# Substitutions in a nanobody designed against Cryptochrome DASH

The target was the photolyase/cryptochrome alpha/beta domain of Cryptochrome DASH from Vibrio parahaemolyticus serotype O3:K6.

Target sequence: KIGLYWFTFDLRLHDNSLLVDASSFLDELVCLYCRPSVTPFLHHFAQEVTLGRARQKFIDASLCELNDALGQLGQRLWTLDLPPYQALKYAIQYLSVTHLYSDAMAGSDEQSILHKLQDEYPHLVIVQHSVRSL

Starting nanobody, numbered sequentially along the chain: EVQLLESGGGLVQPGGSLRLSCAASGFNSFFDIMSWVRQAPGKGPEWVSGIEAFVDSTYYARSVKGRFTISRDNSKNTLYLQMNSLRAEDTAVYYCARGSPPLKPFGDEYYPDYRGQGTLVTVSS

Modelled complex:
């Protein structure tokens, strides 16, 4: 069983029971944050076709803190420079994901994405619970 | 293991056409960012064209836009470059290149991580 944990709103890792439960249940878990592309990756890649760097990484302090917190649990943060819907489809197909974990709020745009994915991947198990209030 | 094998190069007159192929093995290029790079004698590498097949997006250098078309055959895991209206300045060794996967651990950088041996295109009268 391969899980994908999609981080959406709360980039801080509190006592997140959903993540802990997923880690104990699954054979593999990938923790994902989707970065909407501000600068197309291919454009930067095209400028750095030599053996040098393709581009400098854009780093957000909140993502660093999340990655550090995940590291304490034996996990690591992964990123995709695609809009969320396309990024999740990429990850589901590329990693052969069976379980998708989400902290998405009811009635949100993220919930609409989850409904689309469930229609497209009928065998995908989508697991949610309420995100703690800030 | 990852392998990229370019073919289709040759001698062609100005205004002519050629189609280059890049047979990929050891990975599914549908999920990777793939590109064509060329290197003319005595010059550094020049990016020509790229494709992100998963999001159905293609990209071209200004020098080739309108004349070259990048495409991919899903069933054959093969990348193509259709080159039309060829000019003497298009003379180069053309390489197929695989970029690093867009799904990466936080903190990692994007690199071109592999390319083939190339195929020579000569445009001459």
């Amino acid at each position: 069983k391969i899980g994908l944990y999609w981080f959406t709103f709360d980039l801080r890792l509190h006592d997140n029971s959903l993540l802990v439960d997923a880690s104990s249940f699954l054979d593999e878990l990938v923790c994902l944050y989707c970065r909407p592309s501000v600068t197309p990756f291919l454009h930067h890649f095209a400028q750095e076709v030599t053996l040098g760097r393709a581009r400098q990484k854009f780093i957000d302090a909140s993502l660093c803190e999340l990655n550090d917190a995940l590291g304490q649990l034996g996990q690591r943060l992964w990123t995709l420079d695609l809009p969320p819907y396309q990024a999740l489809k990429y990850a589901i197909q590329y990693l052969s994901v069976t379980h998708l974990y989400s902290d998405a709020m009811a009635g949100s745009d993220e919930q609409s994405i989850l409904h689309k994915l469930q229609d497209e991947y009928p065998h995908l198990v989508i697991v949610q619970h309420s995100v703690r209030s800030l | 293991e990852v392998q990229l094998l370019e073919s289709g190069g040759g001698l062609v007159q100005p205004g002519g056409s050629l189609r280059l192929s890049c047979a990929a093995s050891g990975f599914n290029s549908f999920f990777d960012i793939m590109s064509w790079v060329r290197q003319a004698p005595g010059k550094g590498p020049e990016w020509v064209s790229g494709i992100e097949a998963f999001v159905d997006s293609t990209y071209y250098a200004r020098s080739v836009k309108g004349r070259f078309t990048i495409s991919r055959d899903n069933s054959k895991n093969t990348l193509y470059l259709q080159m039309n209206s060829l000019r003497a300045e298009d003379t180069a060794v053309y390489y197929c290149a695989r970029g690093s996967p867009p799904l990466k651990p936080f903190g990692d950088e994007y690199y071109p991580d592999y390319r083939g041996q190339g195929t020579l295109v000569t445009v001459s009268s």

All structures and binding outcomes here were predicted by computation, and none came from an experiment.

## Trial 1: Ser57 to Glu, Asp108 to Glu

Changing Ser57 to Glu in CDR2 and Asp108 to Glu in CDR3 left the ranking about the same. Neither original residue had a consistent contact. Glu108 formed a salt bridge with target Arg76, while Glu57 only grazed target Thr39. Binder Lys104 also came near target Lys57, and that repulsion may have offset the new attraction. The starting design remained the parent sequence.

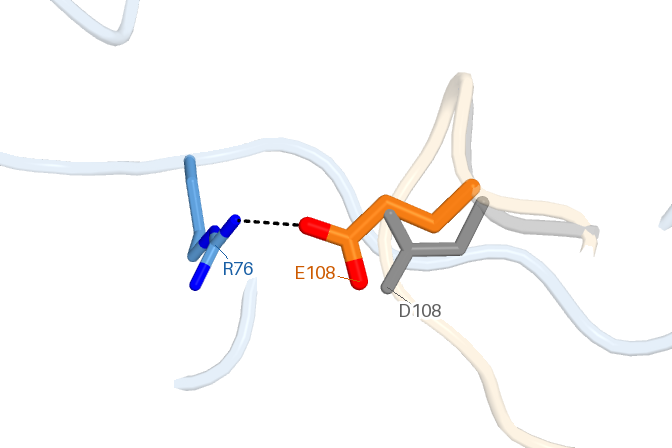
Asp108 to Glu beside target Arg76, with the old side chain gray, the new one orange and target residues blue. Only one of the repeated predictions is pictured each time, with dashes for its possible hydrogen bonds; a bond that most other predictions lack is treated as absent in the text.

## Trial 2: Pro105 to Ile, Pro112 to Met

With Pro105 to Ile and Pro112 to Met, both in CDR3, the design ranked far lower and was dropped. Pro105 had rested against target Arg76 and Trp78, and Pro112 against target Phe45. The variant could not be placed reliably on the target, so its contacts could not show which substitution was responsible.

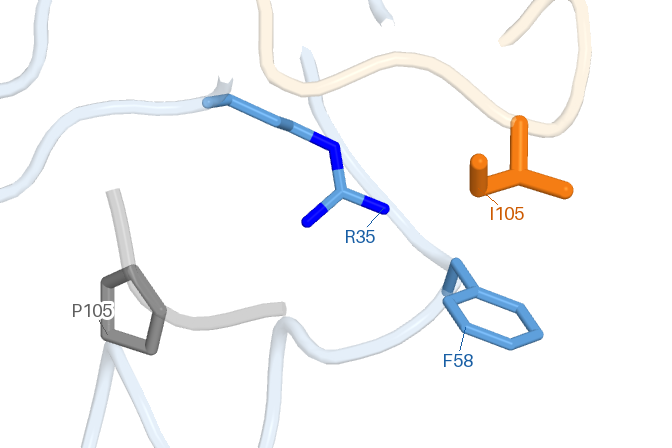
Pro105 to Ile near target Arg35 and Phe58, with the old binder overlaid on the new pose.

## Trial 3: Phe106 to Leu, Glu109 to Asp

The CDR3 substitutions Phe106 to Leu and Glu109 to Asp ranked level with the parent sequence and were not kept. Phe106 had contacted target Leu63, Cys64, Asn67, Leu77 and Thr79. In a shifted pose, leucine exchanged Cys64 for target Ile59 and preserved the backbone hydrogen bond with Leu77, suggesting that this patch did not require an aromatic ring. Previously unengaged, position 109 now touched target Ala54 and Gln56 and hydrogen-bonded to the latter's backbone.

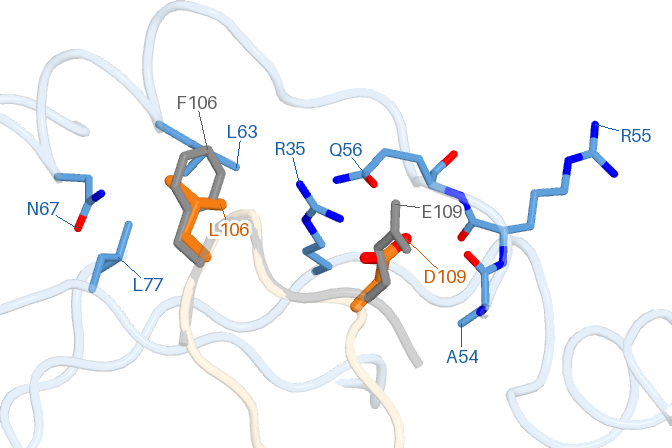
Phe106 to Leu and Glu109 to Asp among target residues including Ala54, Gln56, Leu63, Asn67 and Leu77.

## Trial 4: Lys104 to Tyr, Gly107 to Asp

Combining Lys104 to Tyr with Gly107 to Asp in CDR3 made the modelled interaction much weaker, and the pair was discarded. Lys104 had paired backbone to backbone with target Thr79, whereas Gly107 had no lasting contact. No dependable pose emerged for the variant. Glycine permits turns that other residues make with difficulty, so a disturbed loop was one possible cause.

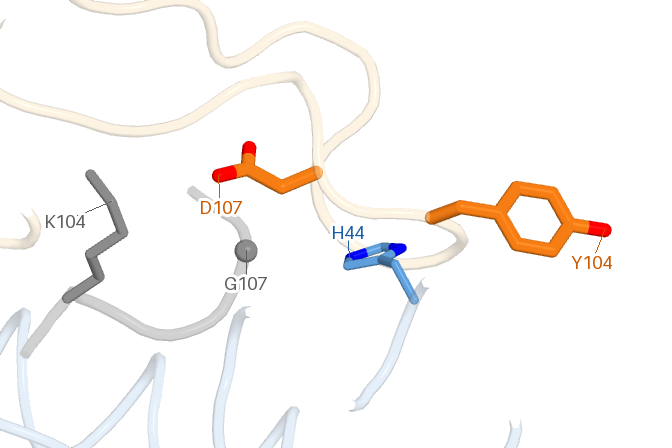
Lys104 to Tyr and Gly107 to Asp with target His44, the old binder superimposed on the new pose.

## Trial 5: Tyr111 to Ile

Tyr111 to Ile in CDR3 made no appreciable difference to the ranking, and the parent sequence stayed. Neither side chain engaged the target consistently, which probably explained the tolerance. Contacts appeared elsewhere, including binder Ser100 with target Phe45 and binder Pro102 with target Phe41, but brought no net benefit.

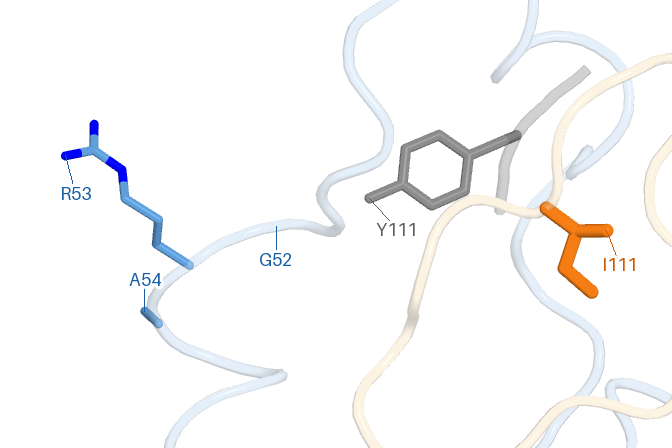
Tyr111 to Ile with target Gly52, Arg53 and Ala54.

## Trial 6: Phe106 to Gln, Asp108 to Glu

A variant carrying Phe106 to Gln and Asp108 to Glu in CDR3 matched the parent sequence in silico and was set aside. Although polar, glutamine still lay against target Leu63, Asn67, Leu77 and Thr79 and held the backbone bond to Leu77. Filling this space seemed to matter more than being strongly hydrophobic. Glu108 reached target Arg76, which the shorter aspartate had not, and again the salt bridge came without an overall gain.

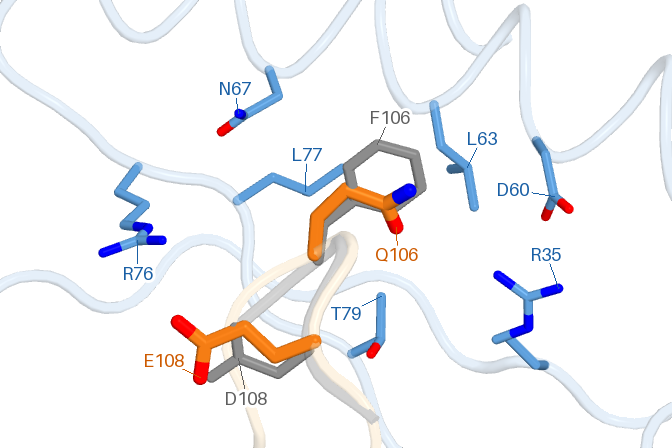
Phe106 to Gln and Asp108 to Glu near target Leu63, Asn67, Arg76, Leu77 and Thr79.

## Trial 7: Phe31 to Leu, Val55 to Ser

Phe31 to Leu in CDR1, together with Val55 to Ser in CDR2, underperformed heavily in silico and was rejected. Phe31 had nestled against target Tyr90, Gln93 and Tyr94, with a backbone hydrogen bond to Tyr90, and Val55 had touched target Gln86. The variant had no trustworthy pose. Both substitutions removed nonpolar surface facing the same helix, a plausible cause, though their effects could not be separated.

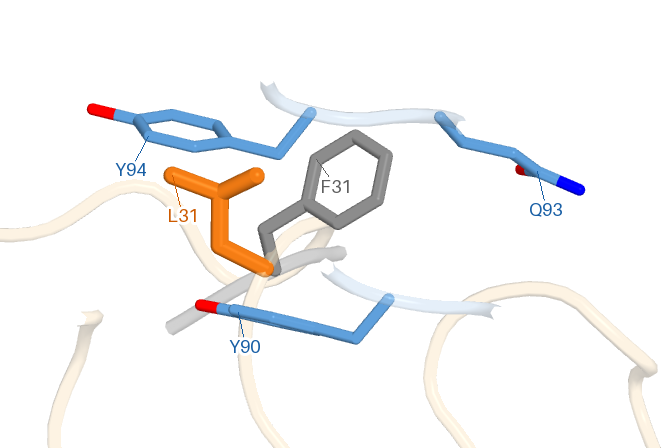
Phe31 to Leu with target Tyr90, Gln93 and Tyr94.

## Trial 8: Glu52 to Phe, Ser57 to Glu

The design ranked higher with Glu52 to Phe and Ser57 to Glu, both in CDR2. Glu52 had made no stable contact, but the phenylalanine settled against target Leu82 and Tyr90. Position 57 stayed out of steady contact before and after. Covering a hydrophobic patch with a ring was the likelier source of the gain, although Phe52 was not tested alone. Both substitutions entered the parent sequence.

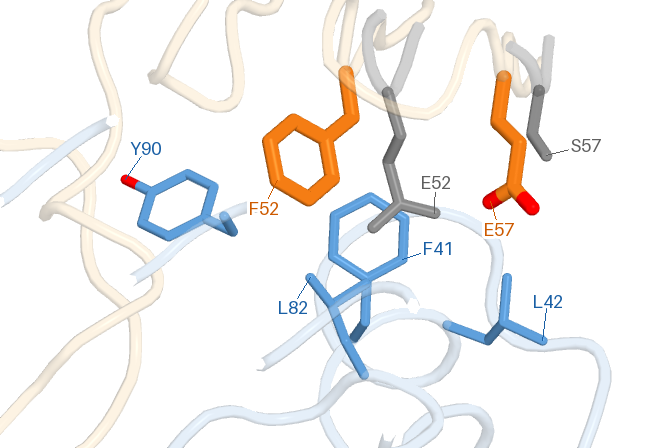
Glu52 to Phe and Ser57 to Glu with target Phe41, Leu42, Leu82 and Tyr90.

## Trial 9: Leu103 to Met

After Leu103 to Met in CDR3, the modelled interaction was about as strong as before, so leucine stayed. It had occupied a hydrophobic site formed by target Trp78, Leu80, Tyr94 and Leu95. Methionine kept Trp78 and Leu95, lost the others and reached target Tyr90. A flexible nonpolar side chain of similar size apparently served equally well.

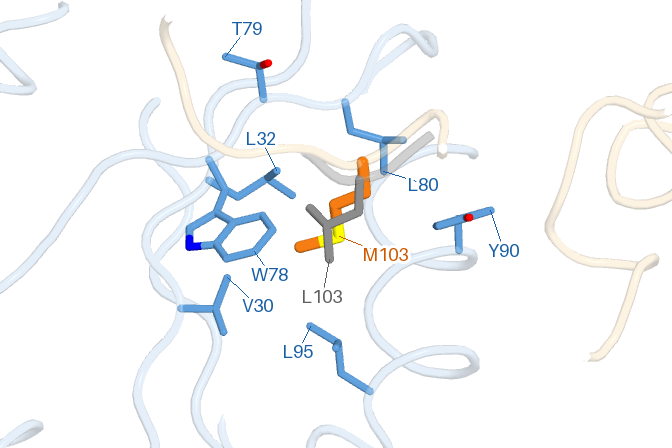
Leu103 to Met among target Leu32, Trp78, Leu80, Tyr90 and Leu95.

## Trial 10: Val55 to Phe, Pro112 to Phe

Val55 to Phe in CDR2 and Pro112 to Phe in CDR3 together strengthened the modelled interaction, and both were carried forward. In the parent sequence, Val55 touched target Leu82, and Pro112 no longer had a steady partner. Phe55 spanned target Leu82 and Gln86, although binder Phe52 lost its own contact with Leu82. Phe112 met target Phe45, as did binder Tyr110. The larger rings probably covered more nonpolar surface, but neither could be credited separately.

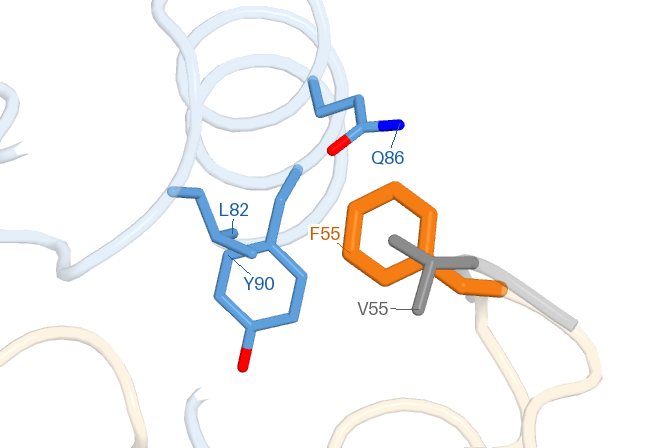
Val55 to Phe beside target Leu82, Gln86 and Tyr90.

## Trial 11: Pro102 to Leu, Tyr110 to Pro

The ranking hardly moved with Pro102 to Leu and Tyr110 to Pro in CDR3, and neither was adopted. Leu102 touched target Tyr90 just as proline had. Position 110 gave up target Phe41 and Phe45 for packing and a backbone hydrogen bond with target His44. Binder Ser35 and Val37 picked up Phe41 and Phe45, respectively, which may have compensated.

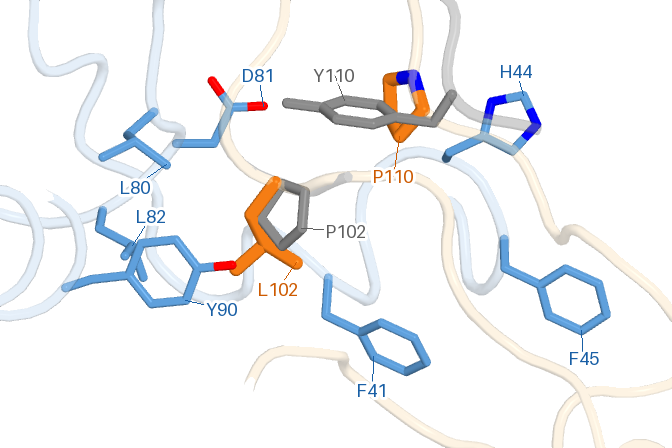
Pro102 to Leu and Tyr110 to Pro with target Phe41, His44, Phe45 and Tyr90.

## Trial 12: Ser35 to Met, Pro105 to Ile

Ser35 to Met in CDR1 plus Pro105 to Ile in CDR3 performed on a par with the parent sequence in silico and did not replace it. Met35 reached target Phe41, where serine had lacked a regular contact, but binder Tyr110 lost target Phe45. Ile105 reproduced proline's contacts with target Arg76 and Trp78. Isoleucine could therefore fit here, suggesting that the fall in trial 2 involved Met112 or that earlier sequence context.

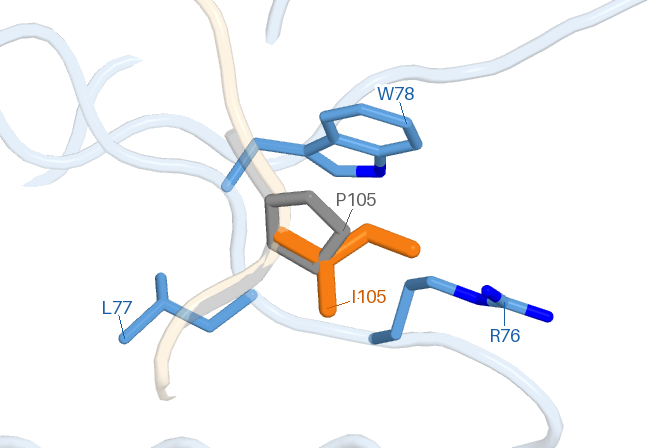
Pro105 to Ile beside target Arg76, Leu77 and Trp78.

## Trial 13: Phe31 to Ile, Ile33 to Phe

Swapping two CDR1 side chains, Phe31 to Ile and Ile33 to Phe, sent the design far down the ranking, and it was discarded. Ile31 still touched target Tyr90, Gln93 and Tyr94 but lacked the backbone hydrogen bond to Tyr90. Position 33 kept target Leu42 while trading Phe41 for Phe45. The binder moved, separating its Phe54 from target Tyr90 and its Leu103 from target Tyr94. With overall composition unchanged, the result suggested that the placement of hydrophobic bulk mattered.

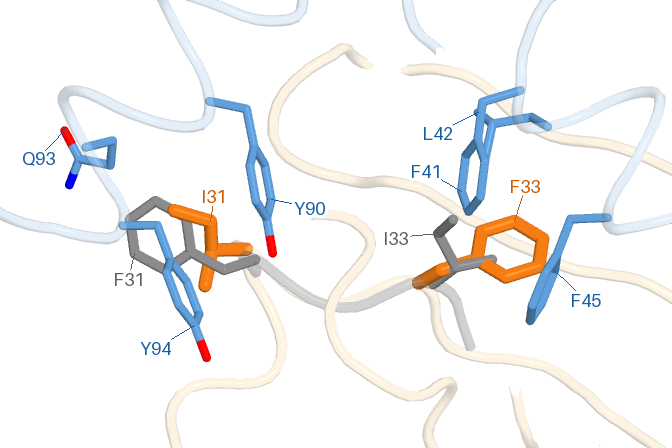
Phe31 to Ile and Ile33 to Phe with target Phe41, Leu42, Phe45, Tyr90, Gln93 and Tyr94.

## Trial 14: Pro102 to Leu, Lys104 to Gly

Pro102 to Leu with Lys104 to Gly in CDR3 ranked lower and was not retained. As the pose changed, position 102 moved from target Tyr90 to Trp78 and Leu80, while binder Leu103 lost those residues and target Tyr94. Gly104 still hydrogen-bonded to target Thr79, but without the original backbone-to-backbone pairing. Since Leu102 had been tolerated in trial 11, the loop's slippage may have reflected the loss of Lys104 or the combination.

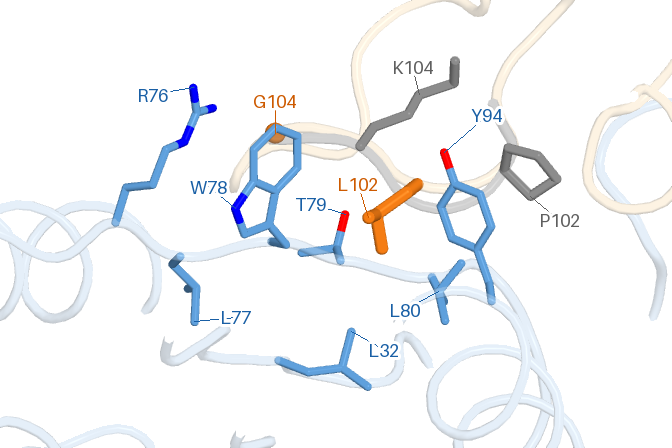
Pro102 to Leu and Lys104 to Gly near target Trp78, Thr79, Leu80 and Tyr94.

## Trial 15: Phe106 to Gly

On its own, Phe106 to Gly in CDR3 weakened the modelled interaction, so phenylalanine stayed. Glycine kept the backbone bond with target Leu77 and added one to target Arg76. However, the packing against target Leu63, Cys64, Asn67, Leu77 and Thr79 disappeared, and the binder shifted. Alongside the tolerated leucine and glutamine variants, this implied that the site needed a side chain of reasonable size.

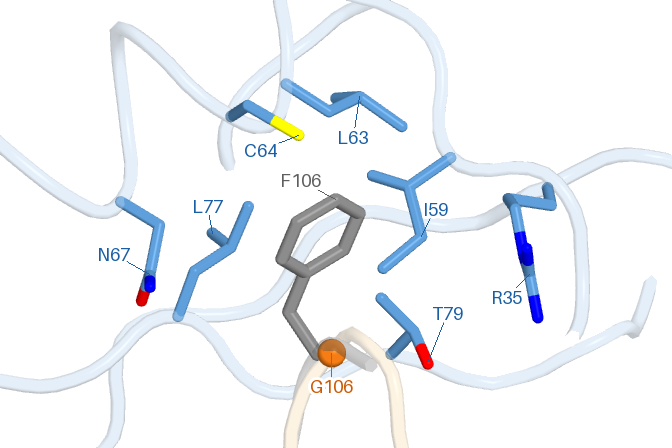
Phe106 to Gly among target Leu63, Cys64, Asn67, Leu77 and Thr79.

## Trial 16: Pro102 to Leu, Lys104 to Thr

The CDR3 pair Pro102 to Leu and Lys104 to Thr underperformed the parent sequence in silico and was dropped. Thr104 leaned on target Trp78 and lost the backbone pairing with target Thr79. Much as in trial 14, the pose moved, Leu102 left target Tyr90 for Trp78 and Leu80, and binder Leu103 lost most of its site. Lysine may have helped keep the loop aligned with the target strand, though it was never replaced alone.

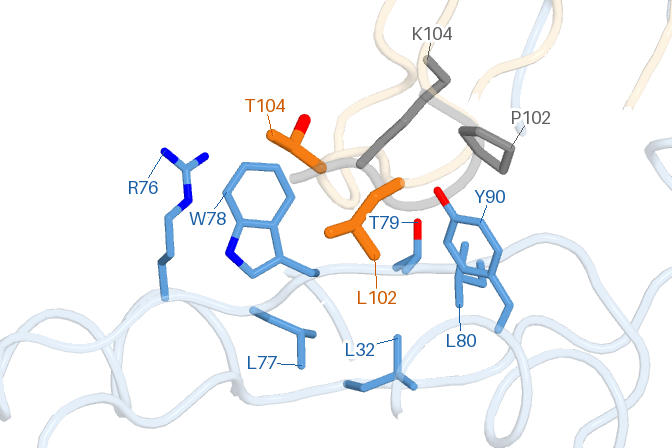
Pro102 to Leu and Lys104 to Thr near target Trp78, Thr79, Leu80 and Tyr90.

## Trial 17: Asp32 to Phe

Asp32 to Phe in CDR1 ranked slightly higher and joined the parent sequence. Aspartate had no persistent contact, whereas phenylalanine lay against target Tyr94, already touched by binder Phe31 and Leu103. The small gain plausibly came from extending this hydrophobic cluster. Elsewhere, binder Ile33, Phe52 and Tyr110 gained contacts with target Phe45, Phe41 and Asp81, respectively.

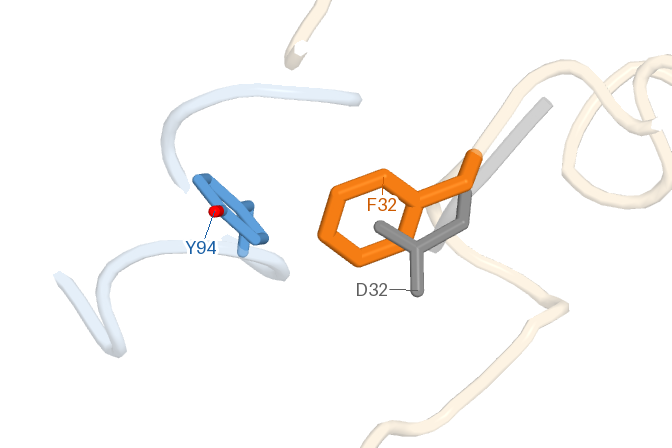
Asp32 to Phe beside target Tyr94.

## Trial 18: Leu103 to Tyr, Gly107 to Pro

The modelled interaction became far weaker with Leu103 to Tyr and Gly107 to Pro in CDR3, and the parent sequence stood. Tyr103 retained leucine's partners and added target Tyr90, while Pro107 merely brushed target Asn67. The losses appeared farther away: in the altered pose, binder Ile33 left target Phe41 and Leu42, and binder Trp47 left target Ala46. Either the bulkier ring or a rigid proline replacing the unengaged glycine could have displaced the binder.

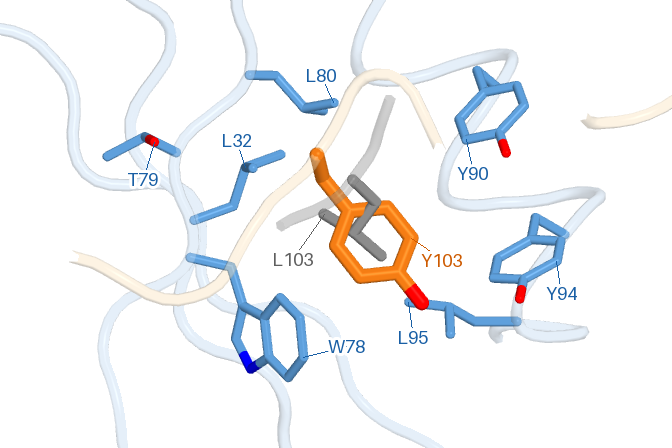
Leu103 to Tyr among target Trp78, Leu80, Tyr90, Tyr94 and Leu95.

## The final design and what the predictions favored

The best design came from trial 17 and ranked far above the start. It carried Asp32 to Phe, Glu52 to Phe, Val55 to Phe, Ser57 to Glu and Pro112 to Phe, and its interface was predicted with confidence.

Final sequence: EVQLLESGGGLVQPGGSLRLSCAASGFNSFFFIMSWVRQAPGKGPEWVSGIFAFFDETYYARSVKGRFTISRDNSKNTLYLQMNSLRAEDTAVYYCARGSPPLKPFGDEYYFDYRGQGTLVTVSS

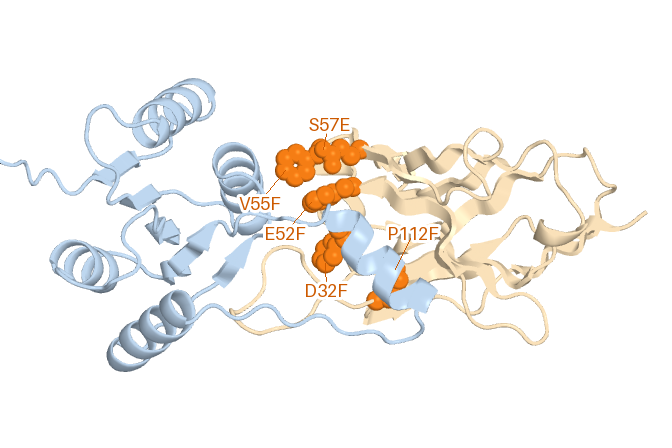
The whole final complex, with the target pale blue, the binder pale orange and side chains that differ from the start as orange spheres.

The predictions favored aromatic coverage of two target surfaces, and every step up added phenylalanine. Binder Phe31, Phe32, Phe52, Phe54 and Phe55 covered the region from target Leu82 to Tyr94. Binder Ile33, Tyr110 and Phe112 covered the patch around target Phe41 and Phe45, with framework Val37, Pro45 and Trp47 against nearby target Val49.

Along target Arg76 to Leu80, they favored keeping CDR3 in place. That meant a medium-sized nonpolar residue at binder position 103 (leucine or methionine), Lys104 with its backbone paired to target Thr79, and proline or isoleucine at 105. Position 106 needed a side chain to fill its site, with phenylalanine, leucine and glutamine all tolerated.

The predictions disfavored glycine at 106 and every variant that replaced binder Phe31, Lys104 or Gly107, although those three were only changed alongside another residue. Variants that added a salt bridge to target Arg76 gained nothing overall. The favored route was to add rings where the binder made little contact with nearby hydrophobic surface, while preserving the existing pose.